# Design review of a minibinder against a bacterial RidA family protein

The target is a bacterial RidA family protein.

Target sequence: MSQKETSTGNHQKKLINPAGTEVIYDSMQFSQAVQVGGMIWISGQVGMNEKFEMAEGIEAQTRQAFINLKRVLDEAGGSLEDIVELVTYHLSMSDMRKFAKVKSEFFPDNYPAWTAIGINELVLPGLLVEIRATAVITKLM

Starting binder sequence: MSAALRRQLDEAEALAERLRRELDERGDGSRSNPSYRFVLGMLEMMAGFVRKASDPTVSEEQKRHIIRFIRFMLAAAERRMRESAAQ

Here is the predicted structure of the unmutated complex.
């Protein structure tokens, strides 16, 4: 009876907020990711670490953003291999070659879907890129 | 919270109050003005972080990181105010 209630009502949101991100959740009122069943919607990750240190340049910011993304997925019990879609936002499309080079280090095969969009600004000055992802954790389906 | 961190937070809050007053006084208060919206956005974003930096349950190490971020946001707002005034 009680076991079935947790299973059958599972459109419940599970909020994913790795250690050190609590101040963002509390202060800006959003989660790093939200999980429903096997699906995970991951908020855009930027080139700033959990100590609010912004990486310098597109390669370092891209690497930091993917590190942040991996940390969110680790907290959810998944990995980068579970990503099915990336949407990336770029202040300068001229950065694409350097961005893609770093991205290839995190996705060596089995590539996710990808959309790259040029934008006018990100939330903090100095940010060059933001990476939004959607994942499916097959062990939970 | 250490006296040094408390002083830094108090200075940040005073600067934020001054910037808000300067924004109101300049008459650049149109919601279509990009510099006004940028500065206002930074001030609004930092307010939640200020509340968290004042929370006694937050560790001293984490307060240090939060206050550094608050100061970053205020420096960005102040720079934008100065740049828009020069034009």
């Amino acid at each position: 009876m009680s076991q079935k209630e947790t299973s059958t009502g599972n459109h419940q949101k599970k909020l994913i907020n790795p250690a050190g991100t609590e101040v963002i959740y509390d202060s800006m009122q959003f989660s790093q990711a939200v999980q429903v069943g096997g699906m995970i919607w991951i908020s855009g990750q930027v080139g700033m670490n959990e100590k609010f240190e912004m990486a310098e340049g597109i390669e370092a910011q891209t690497r930091q953003a993917f590190i942040n993304l991996k940390r969110v997925l680790d907290e959810a019990g998944g990995s980068l291999e579970d990503i099915v879609e990336l949407v990336t936002y770029h202040l300068s499309m001229s950065d694409m070659r350097k961005f893609a080079k770093v991205k290839s280090e995190f996705f060596p095969d089995n590539y996710p879907a990808w959309t790259a969009i040029g934008i006018n600004e990100l939330v903090l000055p100095g940010l060059l890129v933001e990476i939004r992802a959607t994942a499916v954790i097959t062990k939970l389906m | 919270m250490s006296a040094a961190l408390r002083r830094q937070l108090d200075e940040a809050e005073a600067l934020a109050e001054r910037l808000r007053r300067e924004l109101d006084e300049r008459g650049d208060g149109s919601r279509s003005n990009p510099s006004y919206r940028f500065v206002l956005g930074m001030l609004e974003m930092m307010a939640g972080f200020v509340r968290k930096a004042s929370d006694p349950t937050v560790s001293e190490e984490q307060k240090r990181h939060i206050i550094r971020f608050i100061r970053f946001m205020l420096a960005a707002a102040e720079r934008r105010m100065r740049e828009s005034a020069a034009q």

All structures and outcomes here come from computed predictions of the interface, not from binding measurements.

## Helices 2 and 3 around target F52

The first mutant combines F49Y and H65Y, and is predicted to bind much more weakly than its parent, the starting design. In the parent, F49 on binder helix 2 rests against target V23, S27, M28 and F52, while H65 on helix 3 lies against target K51. The mutant cannot be placed reliably on the target. A tyrosine hydroxyl may be costly in the largely nonpolar surroundings of position 49, but either substitution could be responsible.

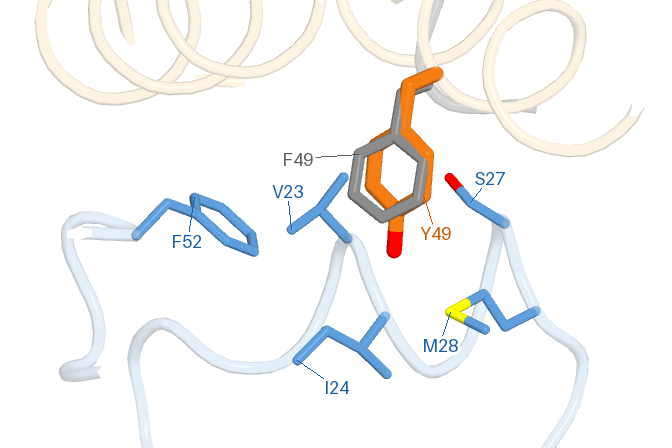
F49Y, with the old side chain in gray, the new one in orange, and target V23, I24, S27, M28 and F52 in blue. These views use one predicted model apiece and draw its polar contacts as dashes; the discussion ignores those that don't recur across predictions.

With F49I and H65V, the modelled interaction also gets much weaker. Both rings give way to aliphatic side chains that branch next to the backbone, changing the shapes offered to the target's V23 to M28 stretch and to its K51. No dependable binding geometry emerges, so there are no new contacts to explain the loss.

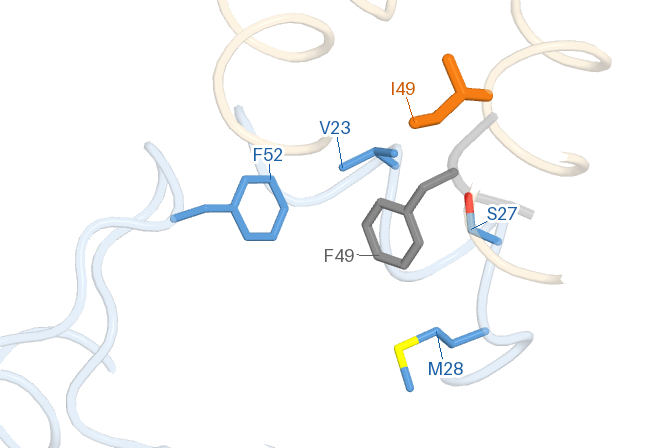
F49I beside target V23, S27, M28 and F52.

Pairing F69W with A76M is predicted to be very harmful. Binder F69 normally sits among target M48, F52 and L124, and the small A76 meets target P125. Both replacements are hydrophobic but larger, so crowding is a plausible cause, although the mutant's placement is too uncertain to show it.

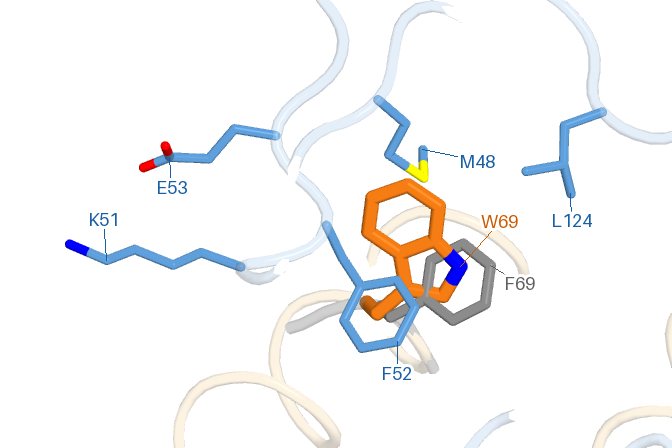
F69W with target M48, K51, F52, E53 and L124.

The R68Y and A76V mutant is predicted to bind more weakly. Binder R68 hydrogen-bonds to the backbone of target K51, whereas the tyrosine leans against target F52 and E53. Valine at 76 keeps the contact with target P125. The ring's packing may not repay the lost hydrogen bond, though valine, a poorer helix former than alanine, could share the blame.

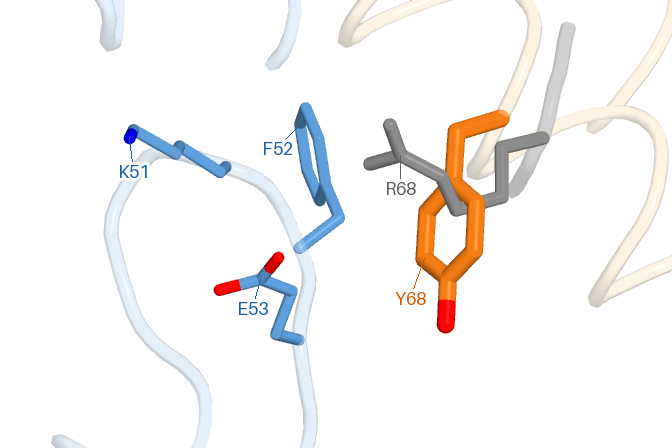
R68Y alongside target K51, F52 and E53.

Q62E, I66L and F69L together weaken the modelled interaction. Binder Q62 only grazes target G20, E22 and V23, and the glutamate makes no lasting contact. L66 meets target V23 just as isoleucine does. L69 keeps target F52 but does not reach M48 or L124.

On helix 2, G48 loses its backbone hydrogen bond to target S27, K52 loses its salt bridge to target D26, and F49 trades target F52 for I24. Those polar losses may matter more than a new contact between binder R68 and target E53. The starting design remains the parent.

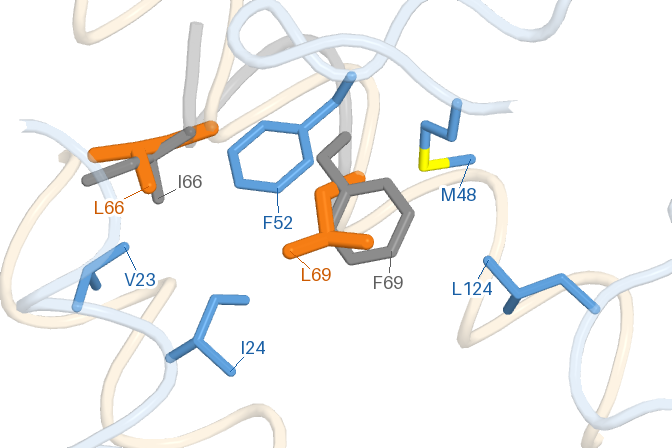
F69L and I66L with target V23, I24, M48, F52 and L124.

A mutant carrying K52E, R68A and A76L is predicted to bind far more weakly. In the parent, K52 touches target V23 and pairs with target D26, so a glutamate there could turn attraction into repulsion. R68A removes the side chain that bonds to the backbone of target K51, and A76L adds bulk beside target P125. Without a trustworthy model of the complex, these remain possible causes only.

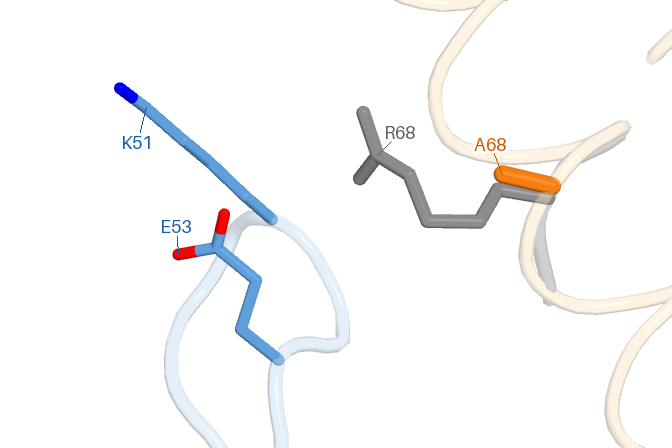
R68A near target K51 and E53.

## The target loops carrying F52 and E121 to P125

Combining F69L with F72H is predicted to tighten binding, and this mutant becomes the parent. Binder F72 simply rests on target L124. Histidine preserves that contact and adds a hydrogen bond to the backbone of target F52, which suggests that a ring with a polar nitrogen suits a spot where nonpolar side chains adjoin available backbone.

L69 again keeps target F52 while giving up M48 and L124. Binder H65 and R68 now also touch target F52, F49 moves from that residue to target I24, and M42 and M45 lose their hold on target L124 and M28, respectively. Since F69L also appears in a mutant predicted to be weaker, F72H is the more tempting explanation, but neither is tested alone.

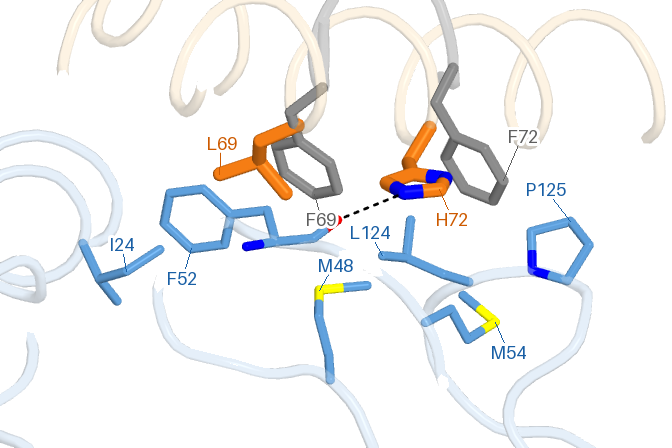
F72H and F69L among target I24, M48, F52, M54, L124 and P125.

Adding F38Y and R80L to the new parent makes the modelled interaction much weaker. Binder F38 only brushes target V123, while the tyrosine lies along target V123, L124 and P125 and hydrogen-bonds to the backbone from L122 to L124. R80L exchanges a salt bridge with target E121 for nonpolar contact with target P125. Binder H72 loses target L124, and M45 regains target M28. The lost salt bridge and disturbed histidine may outweigh the additions: a richer set of contacts does not guarantee a better prediction.

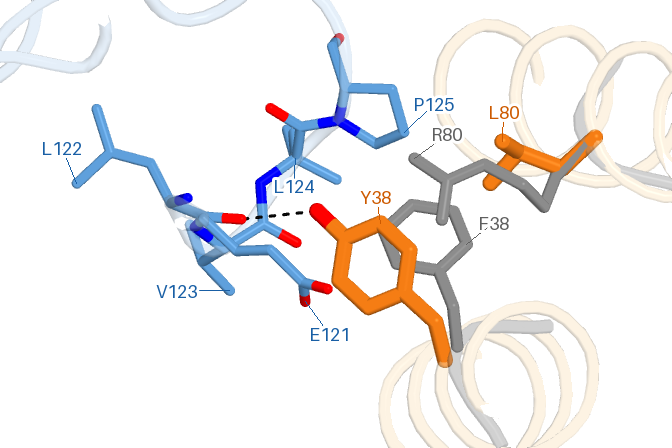
F38Y and R80L beside target residues E121 to P125.

The combination of G48Q, H72V and R80K is predicted to be harmful. Q48 touches target S27 but lacks the backbone hydrogen bond made by glycine. V72 keeps neither the histidine's bond to target F52 nor its contact with target L124, and K80, despite its positive charge, does not sustain the salt bridge to target E121. Binder R68 also loses target F52. Binder M42 and M45 recover their original contacts, apparently too little compensation, and the parent is kept.

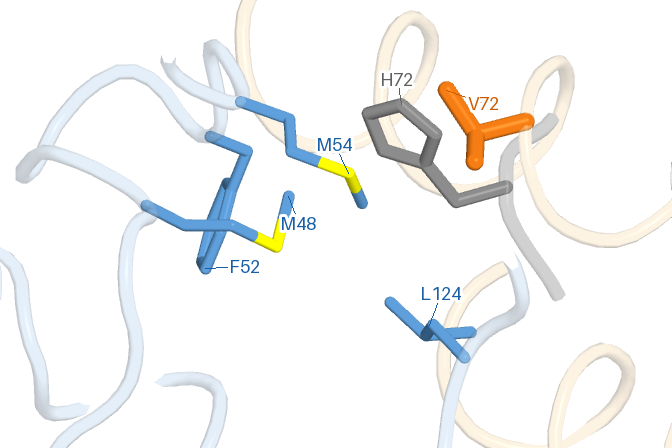
H72V with target M48, F52, M54 and L124.

## The ends of helix 3 and the face of helix 2

With M45A, H65S and E83R, the modelled interaction gets stronger, and all three pass into the parent. Binder E83 has no stable partner on the target, but arginine forms a salt bridge with target E121, a sensible charge reversal near an acidic residue. At the other end of the helix, S65 keeps target K51 and lets go of target F52, while binder E61 gains a salt bridge to K51, perhaps because serine leaves more room.

Position 45 only skims the target as either methionine or alanine. Binder F38 and A76 gain contacts with target V123 and L124, respectively. The new charge pairs offer a reasonable explanation, though the share of each substitution is unknown.

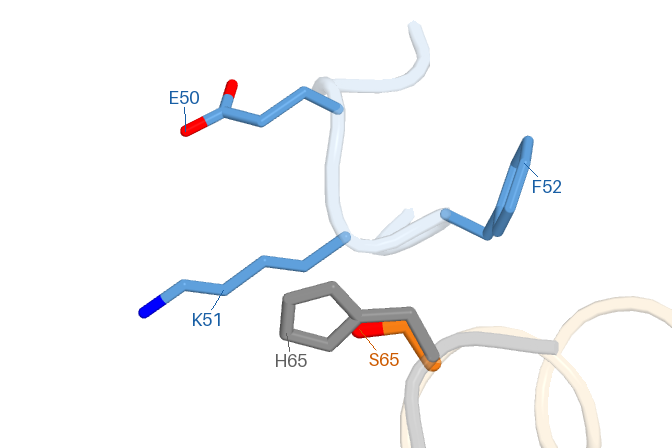
H65S next to target E50, K51 and F52.

The F49V and Q62R mutant is predicted to bind more tightly and takes over as the parent. F49 spreads across target V23, I24, S27 and M28, whereas the smaller valine rests on V23 and makes a backbone hydrogen bond to S27. Binder L69 now reaches target I24 and M73 reaches target M28, as though helix 3 inherits surface vacated by the ring.

Q62 has no persistent contact in the previous parent. The longer arginine, rich in hydrogen-bond donors, lies against target G20 and bonds to the backbones of target G20 and E50. Binder I66 loses target V23, and A76 loses target P125. The repacking, the new polar anchor or both may account for the gain.

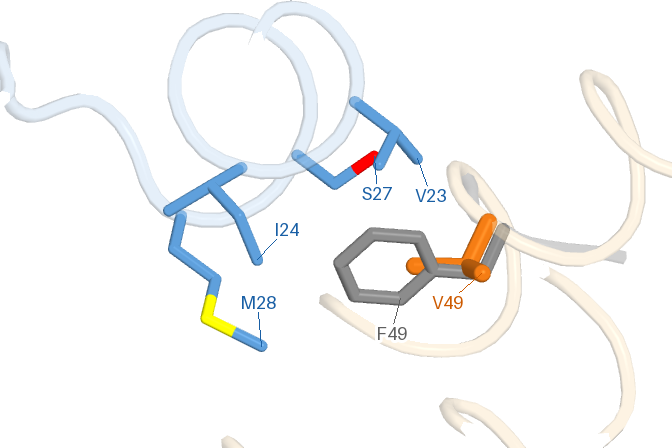
F49V facing target V23, I24, S27 and M28.

## The middle of helix 3 and the periphery

V49I with L69Y is predicted to weaken binding sharply. The parent's V49 and L69 meet adjacent target residues, V23 and I24, and L69 also touches target F52. Enlarging both may overfill this region. Size alone is an incomplete explanation, since the starting design holds phenylalanine at both positions, and the mutant yields no reliable arrangement to inspect.

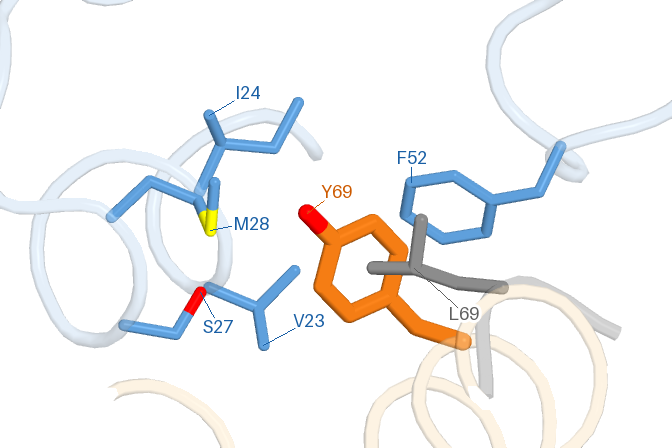
L69Y with target V23, I24, S27, M28 and F52.

Introducing E61D and L69D is predicted to be very harmful, and the binder settles into a different pose. The shorter D61 no longer forms the salt bridge with target K51. D69 leaves target I24 and F52, ending up against target V23 and close to the like charge of target E22. A carboxylate is probably a poor replacement for leucine on this hydrophobic patch.

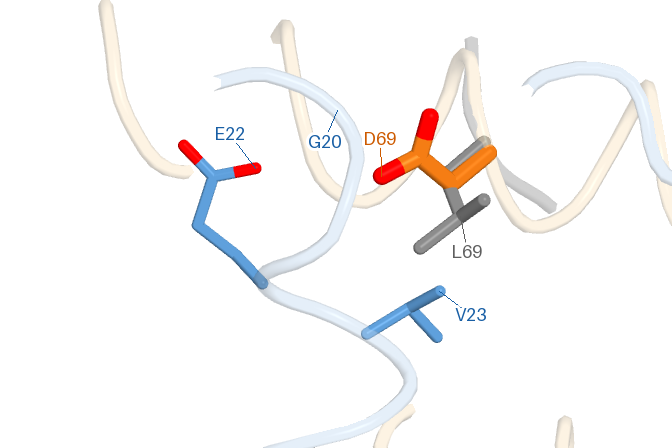
L69D near target G20, E22 and V23.

S35D and M81L leave predicted binding essentially unchanged. Neither binder position engages the target consistently before or after substitution, which probably explains the tolerance. The parent stays as it is.

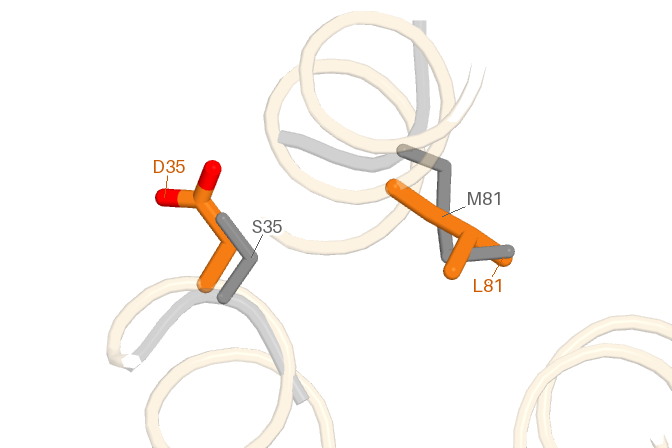
S35D and M81L on the binder, with no target residue near enough to draw.

The V39A and R79Q pair is predicted to be harmless, though it brings no gain and is not kept. Position 39 has no regular target contact in either form. Binder R79, however, lies against target E121 and P125, forms a salt bridge with E121, and hydrogen-bonds to the backbones of target L122 and V123. Glutamine retains only P125, a contact that binder A75 loses. The contacts do not readily explain so little effect, although binder R80 and R83 may satisfy target E121 well enough.

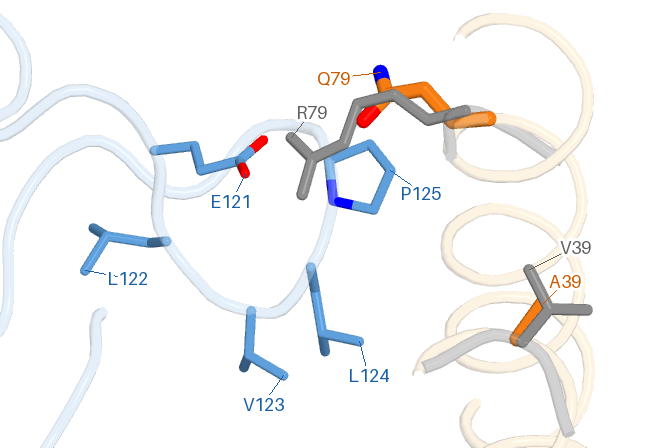
R79Q and V39A, with target residues E121 to P125.

When L69V is combined with A76V, the modelled interaction gets far weaker. Valine at 69 may be too short to span target I24 and F52, while at 76 it adds bulk where alanine meets target L124. Both also make helix 3 less favorable as a helix in principle. The mutant has no credible bound position against which to check these ideas.

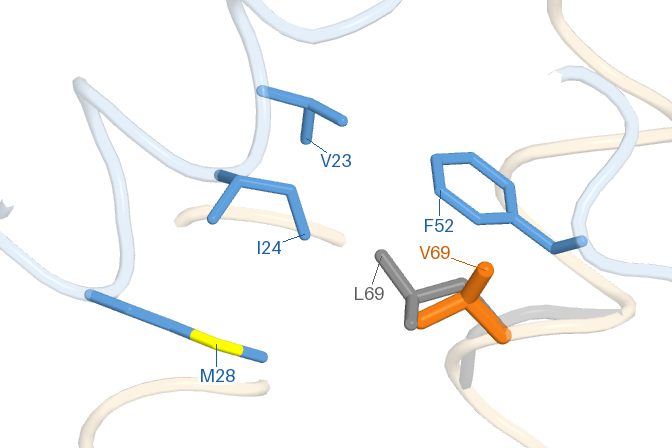
L69V beside target V23, I24, M28 and F52.

The G29P and R79Q mutant is predicted to bind about as tightly as the parent, which is retained. Binder position 29 lies in a loop with no sustained target contact. Q79 again gives up the arginine's salt bridge and hydrogen bonds, and here only grazes target P125. The same result with a different companion substitution supports the inference that R79 is dispensable in this parent.

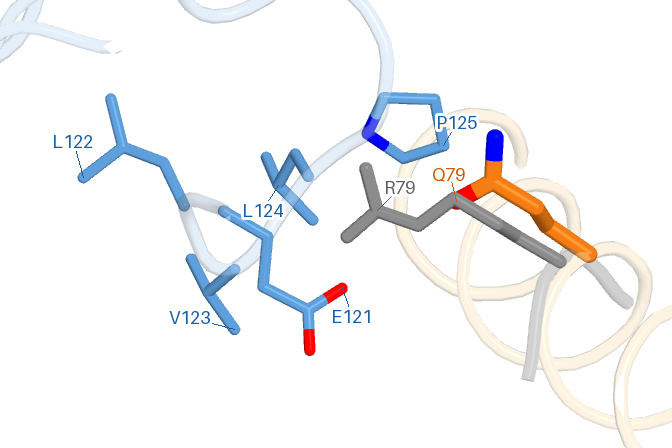
R79Q opposite target E121, L122, V123, L124 and P125.

Together, L69M and R80F are predicted to make binding much weaker. Methionine keeps target F52 but loses I24, and phenylalanine gives up the salt bridge to target E121 without finding another partner. Contact with the target helix loosens too: binder V49 loses its backbone hydrogen bond to target S27, K52 loses target V23, and M73 loses target M28. Either the altered packing or the missing charge could dominate.

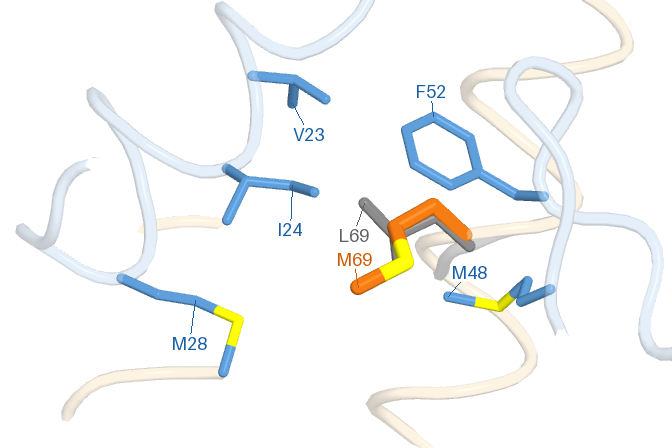
L69M among target V23, I24, M28, M48 and F52.

R62H with L69I causes a large drop in predicted binding strength. Histidine probably cannot match arginine's reach to the backbones of target G20 and E50, and isoleucine presents a differently branched shape to target I24 and F52. The modelled complex is too uncertain to distinguish these effects, and the parent stands.

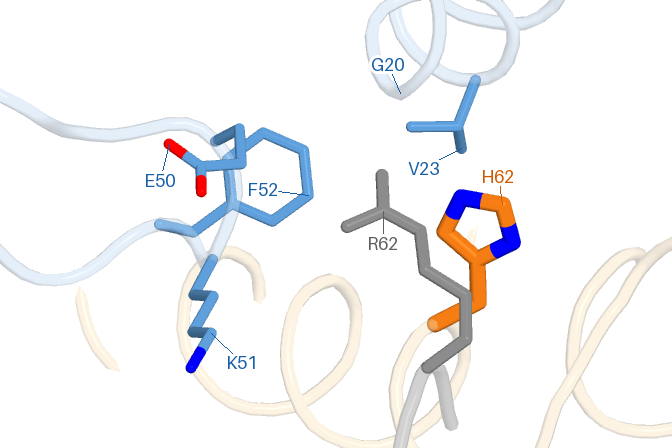
R62H with target G20, V23, E50, K51 and F52.

## The interface as a whole

The best design carries M45A, F49V, Q62R, H65S, F69L, F72H and E83R. It is predicted to bind much more tightly than the starting design, and its interface is modelled with confidence.

Final binder sequence: MSAALRRQLDEAEALAERLRRELDERGDGSRSNPSYRFVLGMLEAMAGVVRKASDPTVSEERKRSIIRLIRHMLAAAERRMRRSAAQ

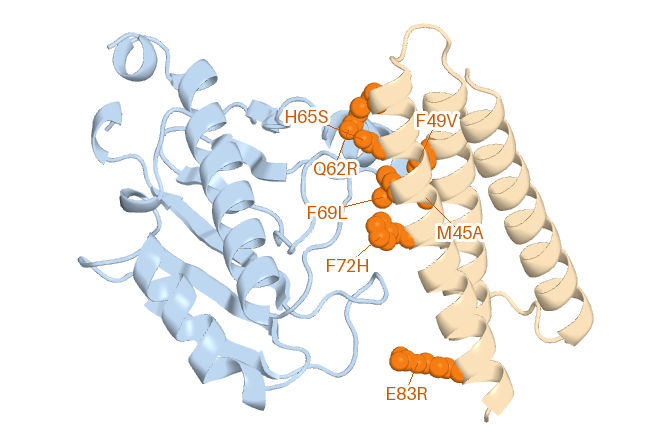
The final complex, with the target in pale blue, the binder in pale orange, and side chains that differ from the start as orange spheres.

The predictions favor a binder whose helix 3 carries most of the interface, around a hydrophobic center of moderate bulk. Leucine at 69 meets target I24 and F52, methionine at 73 meets target M28, and alanine at 76 meets target L124. From helix 2, valine at 49 and lysine at 52 cover target V23.

Around that center, they favor side chains that hydrogen-bond to the target's loop backbone: arginine at 62 for target G20 and E50, arginine at 68 for target K51, and histidine at 72 for target F52. Complementary charges sit at both ends, with glutamate at 61 facing target K51 beside a small serine at 65, and arginines at 80 and 83 facing target E121. Binder positions 29, 35, 39 and 81 tolerate the substitutions tried, as does 79 despite its extensive contacts.

The predictions argue against enlarging binder A76, replacing R68 or R80, placing tyrosine or isoleucine at 49, or exchanging L69 for a charged residue, a large ring or even a similar aliphatic side chain. Each of these substitutions is tested only alongside others, so the cautions are firmest where the pattern recurs most, at binder positions 69, 76 and 80.